Mutating a minibinder against a gene transfer agent family protein

The target, from Hyphomicrobiales and possibly one domain of a larger protein, had this sequence: MRGVSLTWAGGHHRFVLDIDQLRALQQYCDAGPNWVLHRLTNGQWLVDDVVQPIRLGLEGGGLAAEEAEKLVRLHVKTPLAPFVLPARVIVAAAVYGGDDDTDDAPGEQTAPKADGADFQEGK

The starting binder had 64 residues: SREGAIALLGLILSQIRGFIEEYKERLRAAREAGDEEKARASQIRLDESIEYYRIIRAIRRRLL

This is the structural model for those sequences.
Amino acid sequence: MRGVSLTWAGGHHRFVLDIDQLRALQQYCDAGPNWVLHRLTNGQWLVDDVVQPIRLGLEGGGLAAEEAEKLVRLHVKTPLAPFVLPARVIVAAAVYGGDDDTDDAPGEQTAPKADGADFQEGK
Amino acid sequence: SREGAIALLGLILSQIRGFIEEYKERLRAAREAGDEEKARASQIRLDESIEYYRIIRAIRRRLL
Repeated sequence: MRGVSLTWAGGHHRFVLDIDQLRALQQYCDAGPNWVLHRLTNGQWLVDDVVQPIRLGLEGGGLAAEEAEKLVRLHVKTPLAPFVLPARVIVAAAVYGGDDDTDDAPGEQTAPKADGADFQEGK
Repeated sequence: SREGAIALLGLILSQIRGFIEEYKERLRAAREAGDEEKARASQIRLDESIEYYRIIRAIRRRLL
């Protein structure tokens, strides 16, 4: 599965950009998903490079379009900078592969992360 | 290409590591100043950044 589950201002959700979502993203951003990822990484992002991965990812992850739009309207506001990183993660997962298949679900699995040790490896 | 993807994801990890260090410092400074609201905000950003780092690292590891 080409998705990720992550925590952001709107809560903890599954984000999936399947082919239909990627086509929509491409139309909104007037650029392919890989170029969108480069713009997000280089700081030259368009507003839709930030907003649309979140909205479309929520839809691909299982929310109805109306619910995804509502979450974005409620939580994705200016300043946009705090949303650049989650958008980047969502697009990277779609382009290069997600956290895949431990997808018990939408809430974080109860499995905690041992991030301190792994975080210090420097990879 | 595969090598290009590994390099881009590595750059992303380096940028997230920078954010993590910045949020750690903001959290420390906010606590010293007794600014609980800023400390809470910094803690949230720090926790998010660590989560995102792990995700990108996992993606990159599959390409190695």

The site combined a helical face of the target (Leu37, Thr41, Leu85, Arg88, Val89, Tyr96), a strand (Val4 to Thr7) and a tail containing Phe119. The binder laid two helices across it, the second reaching the strand. All structures and binding effects here were predicted by computer, and none is an experimental finding.

Each mutant was made from the incumbent, the best design up to that point, and compared with it. Mutated residues belong to the binder, and the partners named for them belong to the target.

Mutant 1. Q43K left predicted binding about the same. Gln43, in helix 2, had no steady partner, whereas Lys43 formed a salt bridge with Asp115, and the pose shifted. An exposed ion pair may gain little because water already solvates both charges well. The starting design remained the incumbent.

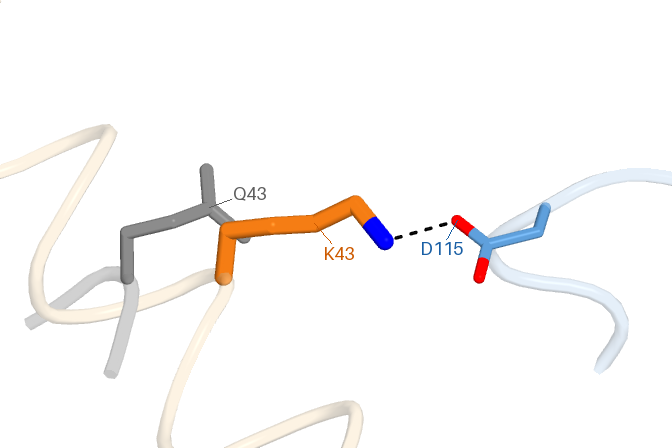
Q43K near target Asp115, with the old side chain gray, the new one orange and target residues blue, as in all the close-ups. These views use one predicted model apiece and draw its polar contacts as dashes; the description keeps to bonds found in a majority of the models.

Mutant 2. With E51L, the modelled interaction got much weaker. Glu51, in helix 2, had rested against Leu6 and Thr7 and hydrogen-bonded to both the backbone and side chain of Thr7. Leucine kept Leu6 and reached Pro106, but its side chain cannot hydrogen-bond. The strand therefore seemed to need a polar partner, and the mutation was dropped.

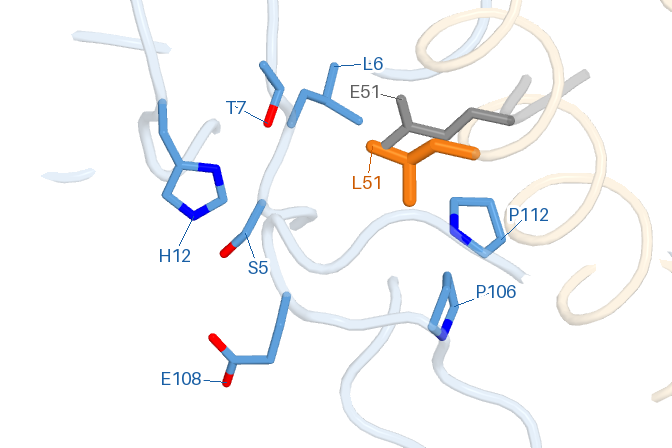
E51L with target Leu6, Thr7 and Pro106.

Mutant 3. I50A, R54M, I55F and I59A, all in helix 2, were together computed to be highly unfavorable. No reliable pose emerged. In the incumbent, Ile55 had covered Val4 and Val89, and Ile59 had covered Ala93 and Tyr96, while Ile50 and Arg54 made little or no contact. Crowding at 55 and a gap at 59 were plausible causes, though neither was tested alone. None was kept.

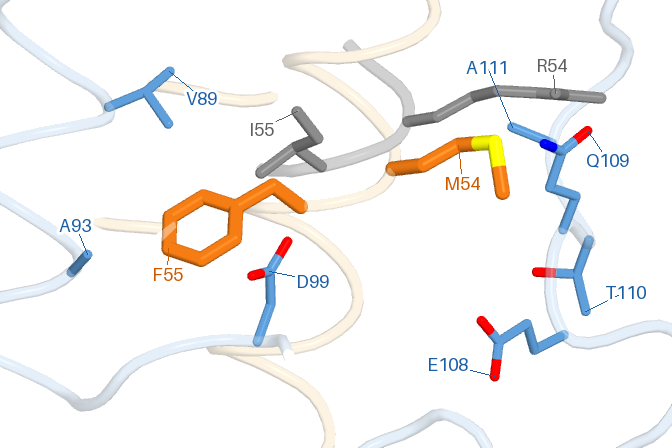
I55F and R54M with target Val89, Ala93 and Glu108 to Ala111.

Mutant 4. Y53F made no appreciable difference to predicted binding. Either ring at this helix 2 position lay against Phe119, suggesting that the tyrosine hydroxyl contributed little. The incumbent kept Tyr53.

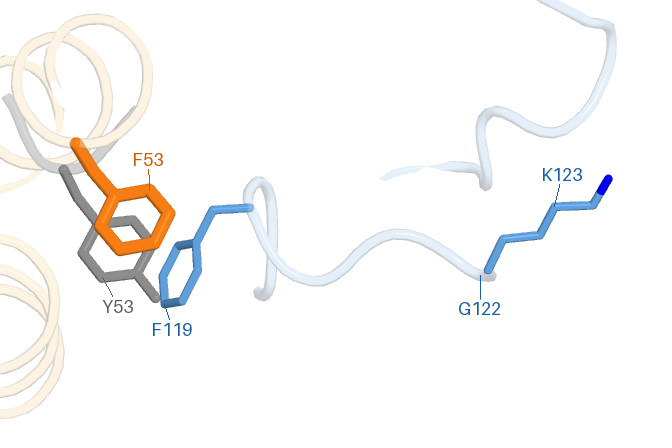
Y53F beside target Phe119.

Mutant 5. L13F, R17Y, F19Y and L63M were predicted to weaken binding greatly. In helix 1, Phe13 gained a contact with Gly122, and Tyr17 settled on Phe119, which arginine had only grazed. Tyr19 stayed on Leu85, and Met63 in helix 2 stayed on Tyr96. These contacts did not explain the loss, and the set was discarded.

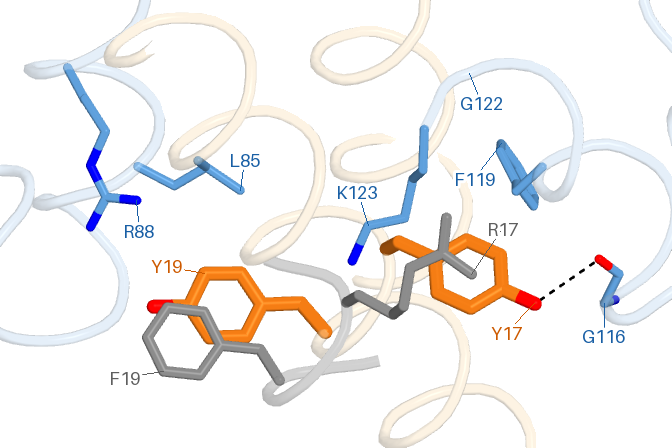
R17Y and F19Y with target Leu85, Arg88 and Phe119.

Mutant 6. L11I, L13Y, R17W and E51D also made the modelled interaction far weaker. Ile11 retained Thr41, Tyr13 brushed Asp118, and Trp17 spread over Ala111, Pro112 and Phe119. The pose shifted, and binder Ile20 lost Phe119. Asp51 kept glutamate's charge but, being one carbon shorter, hardly reached Thr7 and lost the hydrogen bonds. That echoed E51L, although the other mutations could have shared the blame. The incumbent stood.

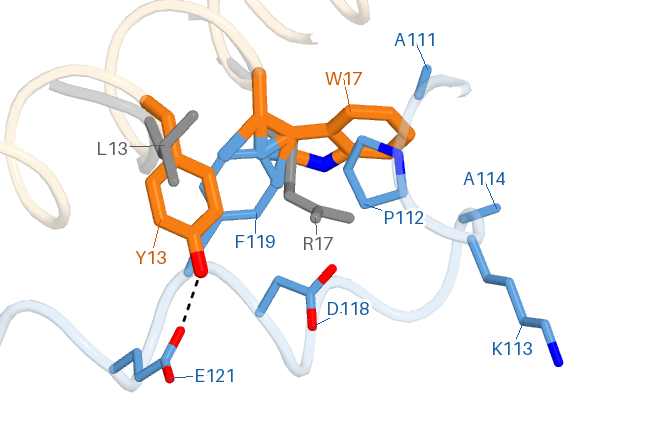
R17W and L13Y with target Ala111, Pro112, Asp118 and Phe119, the old binder overlaid on the new pose.

Mutant 7. R54K was computed to be roughly neutral. Arg54 had only skimmed Lys113 and Ala114, and lysine found no lasting partner, so there was apparently little to lose. Arginine stayed.

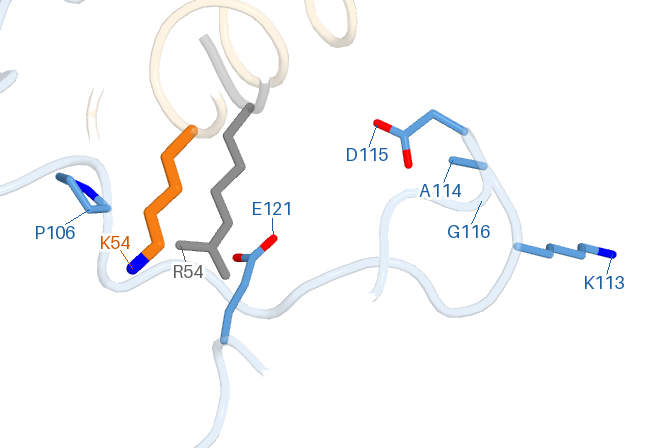
R54K near target Lys113 and Ala114.

Mutant 8. F19Y, E48N, R54Y and I59M left the modelled interaction essentially unchanged. Tyr19 kept Leu85 and added a hydrogen bond to Arg88, while Asn48 sat closer to Thr7. Tyr54 lay on Ala111 and Phe119 and hydrogen-bonded to the Gln120 backbone. Met59 kept Ala93 but exchanged Tyr96 for Ala92. Elsewhere, binder Ile12 lost Thr41 and binder Leu63 lost Tyr96. Gains and losses may have cancelled, and nothing was carried forward.

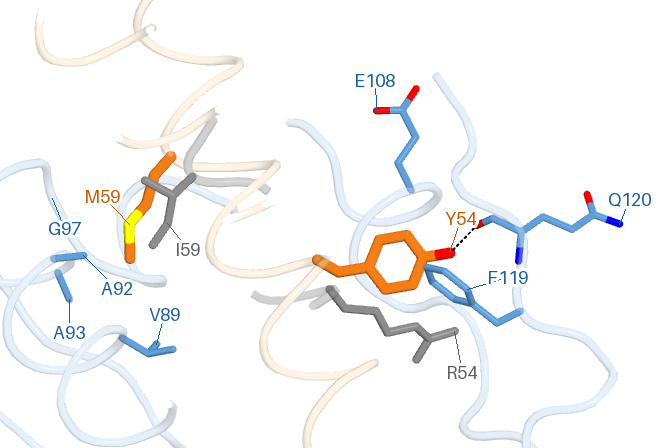
I59M and R54Y with target Ala92, Ala93, Phe119 and Gln120.

Mutant 9. L8F, F19Y, E21R and Q43K were predicted to strengthen binding. In helix 1, Phe8 retained leucine's contacts with Leu37, His38 and Thr41 and extended to Tyr96. Tyr19 again added a hydrogen bond to Arg88 while resting on Leu85. Positions 21 and 43 had no steady partners before or after, and binder Leu11 and Ile12 drew back from Thr41. Fuller packing by Phe8 and the Tyr19 hydrogen bond were plausible contributors, but neither was isolated. This mutant became the incumbent, with all four mutations.

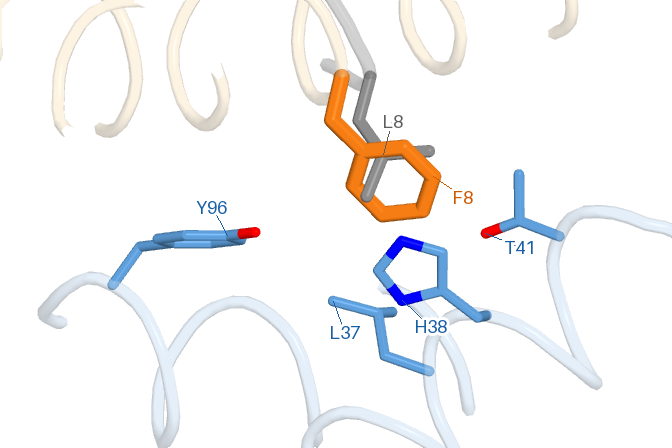
L8F with target Leu37, His38, Thr41 and Tyr96.

Mutant 10. A5L was computed to be strongly unfavorable. Alanine and leucine both contacted Tyr96 from the start of helix 1, and binder Arg62 even gained a hydrogen bond to the Gly97 backbone. The contacts gave no clear cause, though the space beside Tyr96 may have suited only a small side chain. Ala5 was retained.

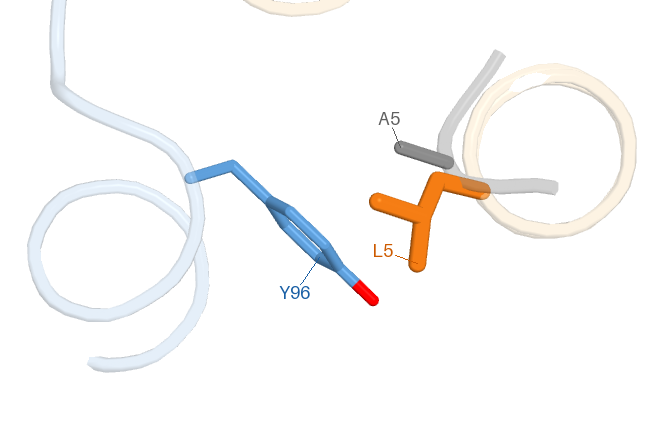
A5L against target Tyr96.

Mutant 11. A5E, L11P, R54K and I56F were predicted to weaken binding severely. The binder could no longer be placed with confidence. Previously, Ala5 had met Tyr96, Leu11 had grazed Thr41 and Ile56 had met Val89, while Arg54 formed a salt bridge with Asp118 in this incumbent. Proline disrupts helices, glutamate brought charge to a nonpolar contact, and phenylalanine added bulk, so several causes were possible. The set was dropped.

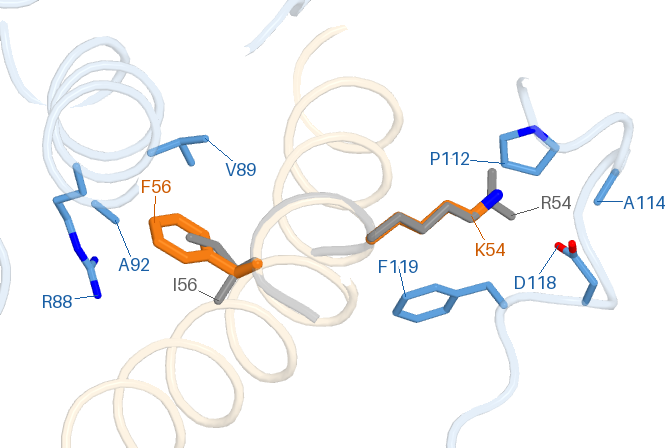
I56F and R54K with target Val89 and Asp118, the mutant overlaid on the incumbent's pose.

Mutant 12. The modelled interaction got much weaker with Q15Y, I20V, R57W and I59V. Tyr15 touched Thr41 but lost glutamine's hydrogen bonds to the Thr41 backbone and Arg88. Val20 kept Phe119, and the shorter Val59 kept Tyr96 and Gly97 but lost Ala93. Trp57 found Thr110 and Ala111, where arginine had been unpaired. New tail contacts apparently could not offset losses on the helical face, and the incumbent was unchanged.

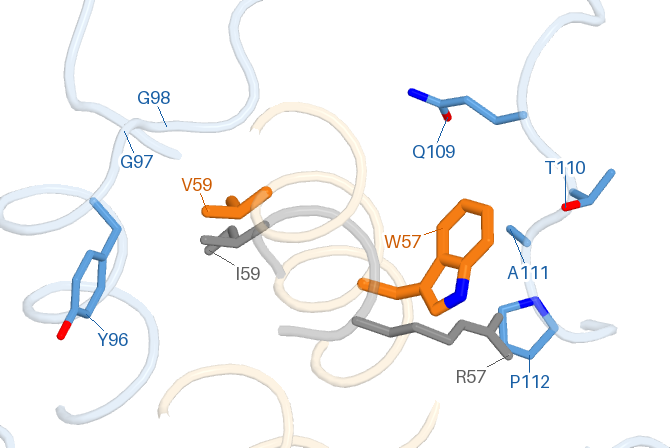
I59V and R57W with target Tyr96, Gly97, Thr110 and Ala111.

Mutant 13. R62N had little effect on predicted binding. Near the end of helix 2, asparagine preserved arginine's hydrogen bond to the Gly98 backbone, so a positive charge seemed dispensable there. The incumbent kept Arg62.

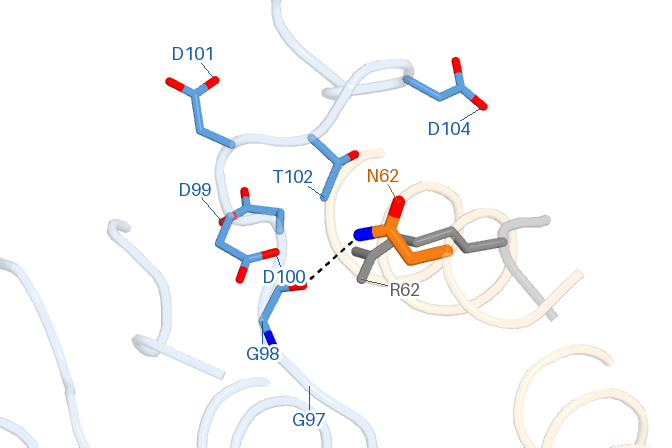
R62N beside target Gly97 to Asp101.

Mutant 14. Y52I, Y53L, I56V and I59H were computed to be very unfavorable. No trustworthy pose remained. Tyr52 had spanned Leu6, Thr7, Leu85, Pro86 and Val89 and hydrogen-bonded to the Thr7 backbone. Tyr53 had met Phe119, Ile56 had met Val89, and Ile59 had covered Ala93, Tyr96 and Gly97. Shrinking three side chains and making another polar probably undermined the hydrophobic face of helix 2. None was adopted.

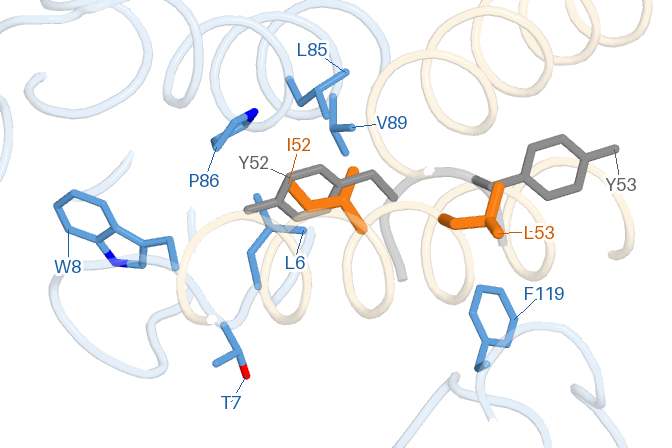
Y52I and Y53L with target Leu6, Thr7, Leu85, Pro86, Val89 and Phe119.

Mutant 15. Y52E alone was predicted to weaken binding sharply. Glutamate still touched Leu85, Pro86 and Val89 but lost Leu6 and Thr7, including the backbone hydrogen bond. The pose shifted, and binder Glu51 also lost its hydrogen bond to the Thr7 side chain. Tyrosine seemed to tie the strand to the helical face, while a carboxylate probably suited these nonpolar surroundings poorly. Tyr52 stayed.

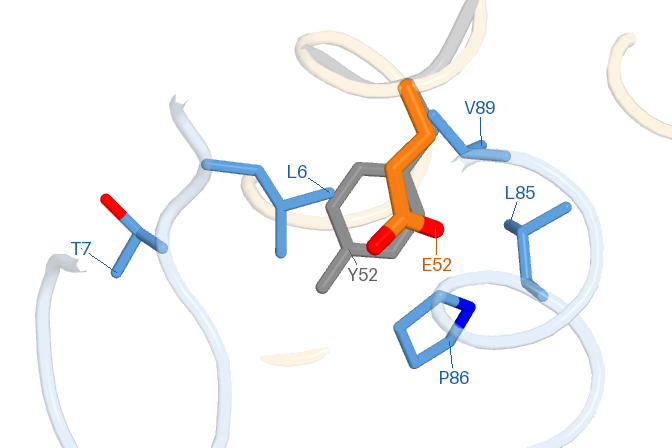
Y52E with target Leu6, Thr7, Leu85, Pro86 and Val89, the old binder overlaid on the new pose.

Mutant 16. With A58R, the modelled interaction got stronger. Ala58, in helix 2, had no steady partner, but arginine reached Asp99 and Asp104 and formed salt bridges with both. Binder Ile55 also gained contact with Asp99, and binder Arg21 with Glu121. A long, positive side chain plausibly complemented this acidic cluster while sacrificing no existing contact. The mutation was kept.

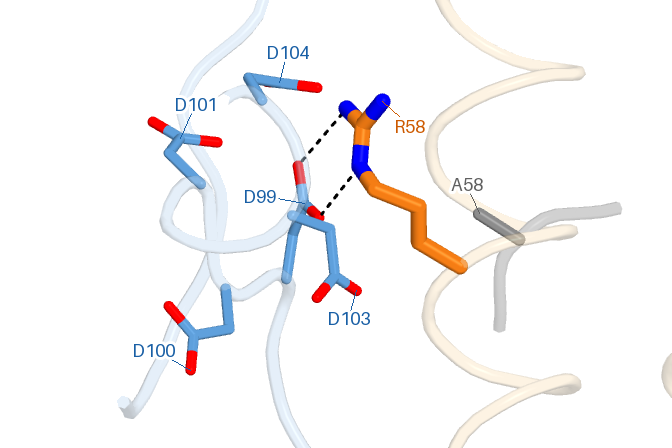
A58R with target Asp99, Asp100, Asp101, Asp103 and Asp104.

Mutant 16 was the best design overall, carrying L8F, F19Y, E21R, Q43K and A58R: SREGAIAFLGLILSQIRGYIREYKERLRAAREAGDEEKARASKIRLDESIEYYRIIRRIRRRLL

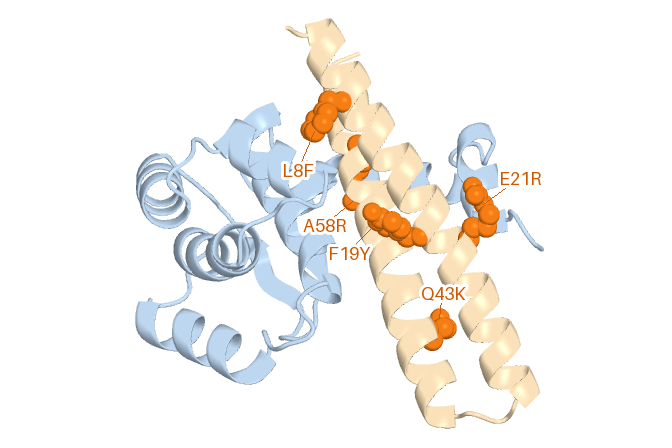
The final complex, with the target pale blue, the binder pale orange and side chains that differ from the start as orange spheres.

For this target, the predictions favored binder Glu51 and Tyr52 hydrogen-bonding to target Thr7, with the tyrosine ring reaching across Leu85, Pro86 and Val89. They also favored a small binder residue at 5 against target Tyr96, and arginine at 58 facing target Asp99 and Asp104. Support was less direct for positions changed only in groups: phenylalanine at 8, glutamine at 15 and tyrosine at 19 bonding to target Arg88, and isoleucines at 55, 56 and 59 over target Val89, Ala93 and Tyr96. Binder positions 43, 53, 54 and 62 tolerated the single substitutions tried.

The predictions argued against stripping hydrogen bonds from position 51, putting a negative charge at 52, enlarging 5, or reshaping much of the hydrophobic face of helix 2 at once. Mutants that added aromatic contacts with the target's tail around Phe119 brought no computed gain.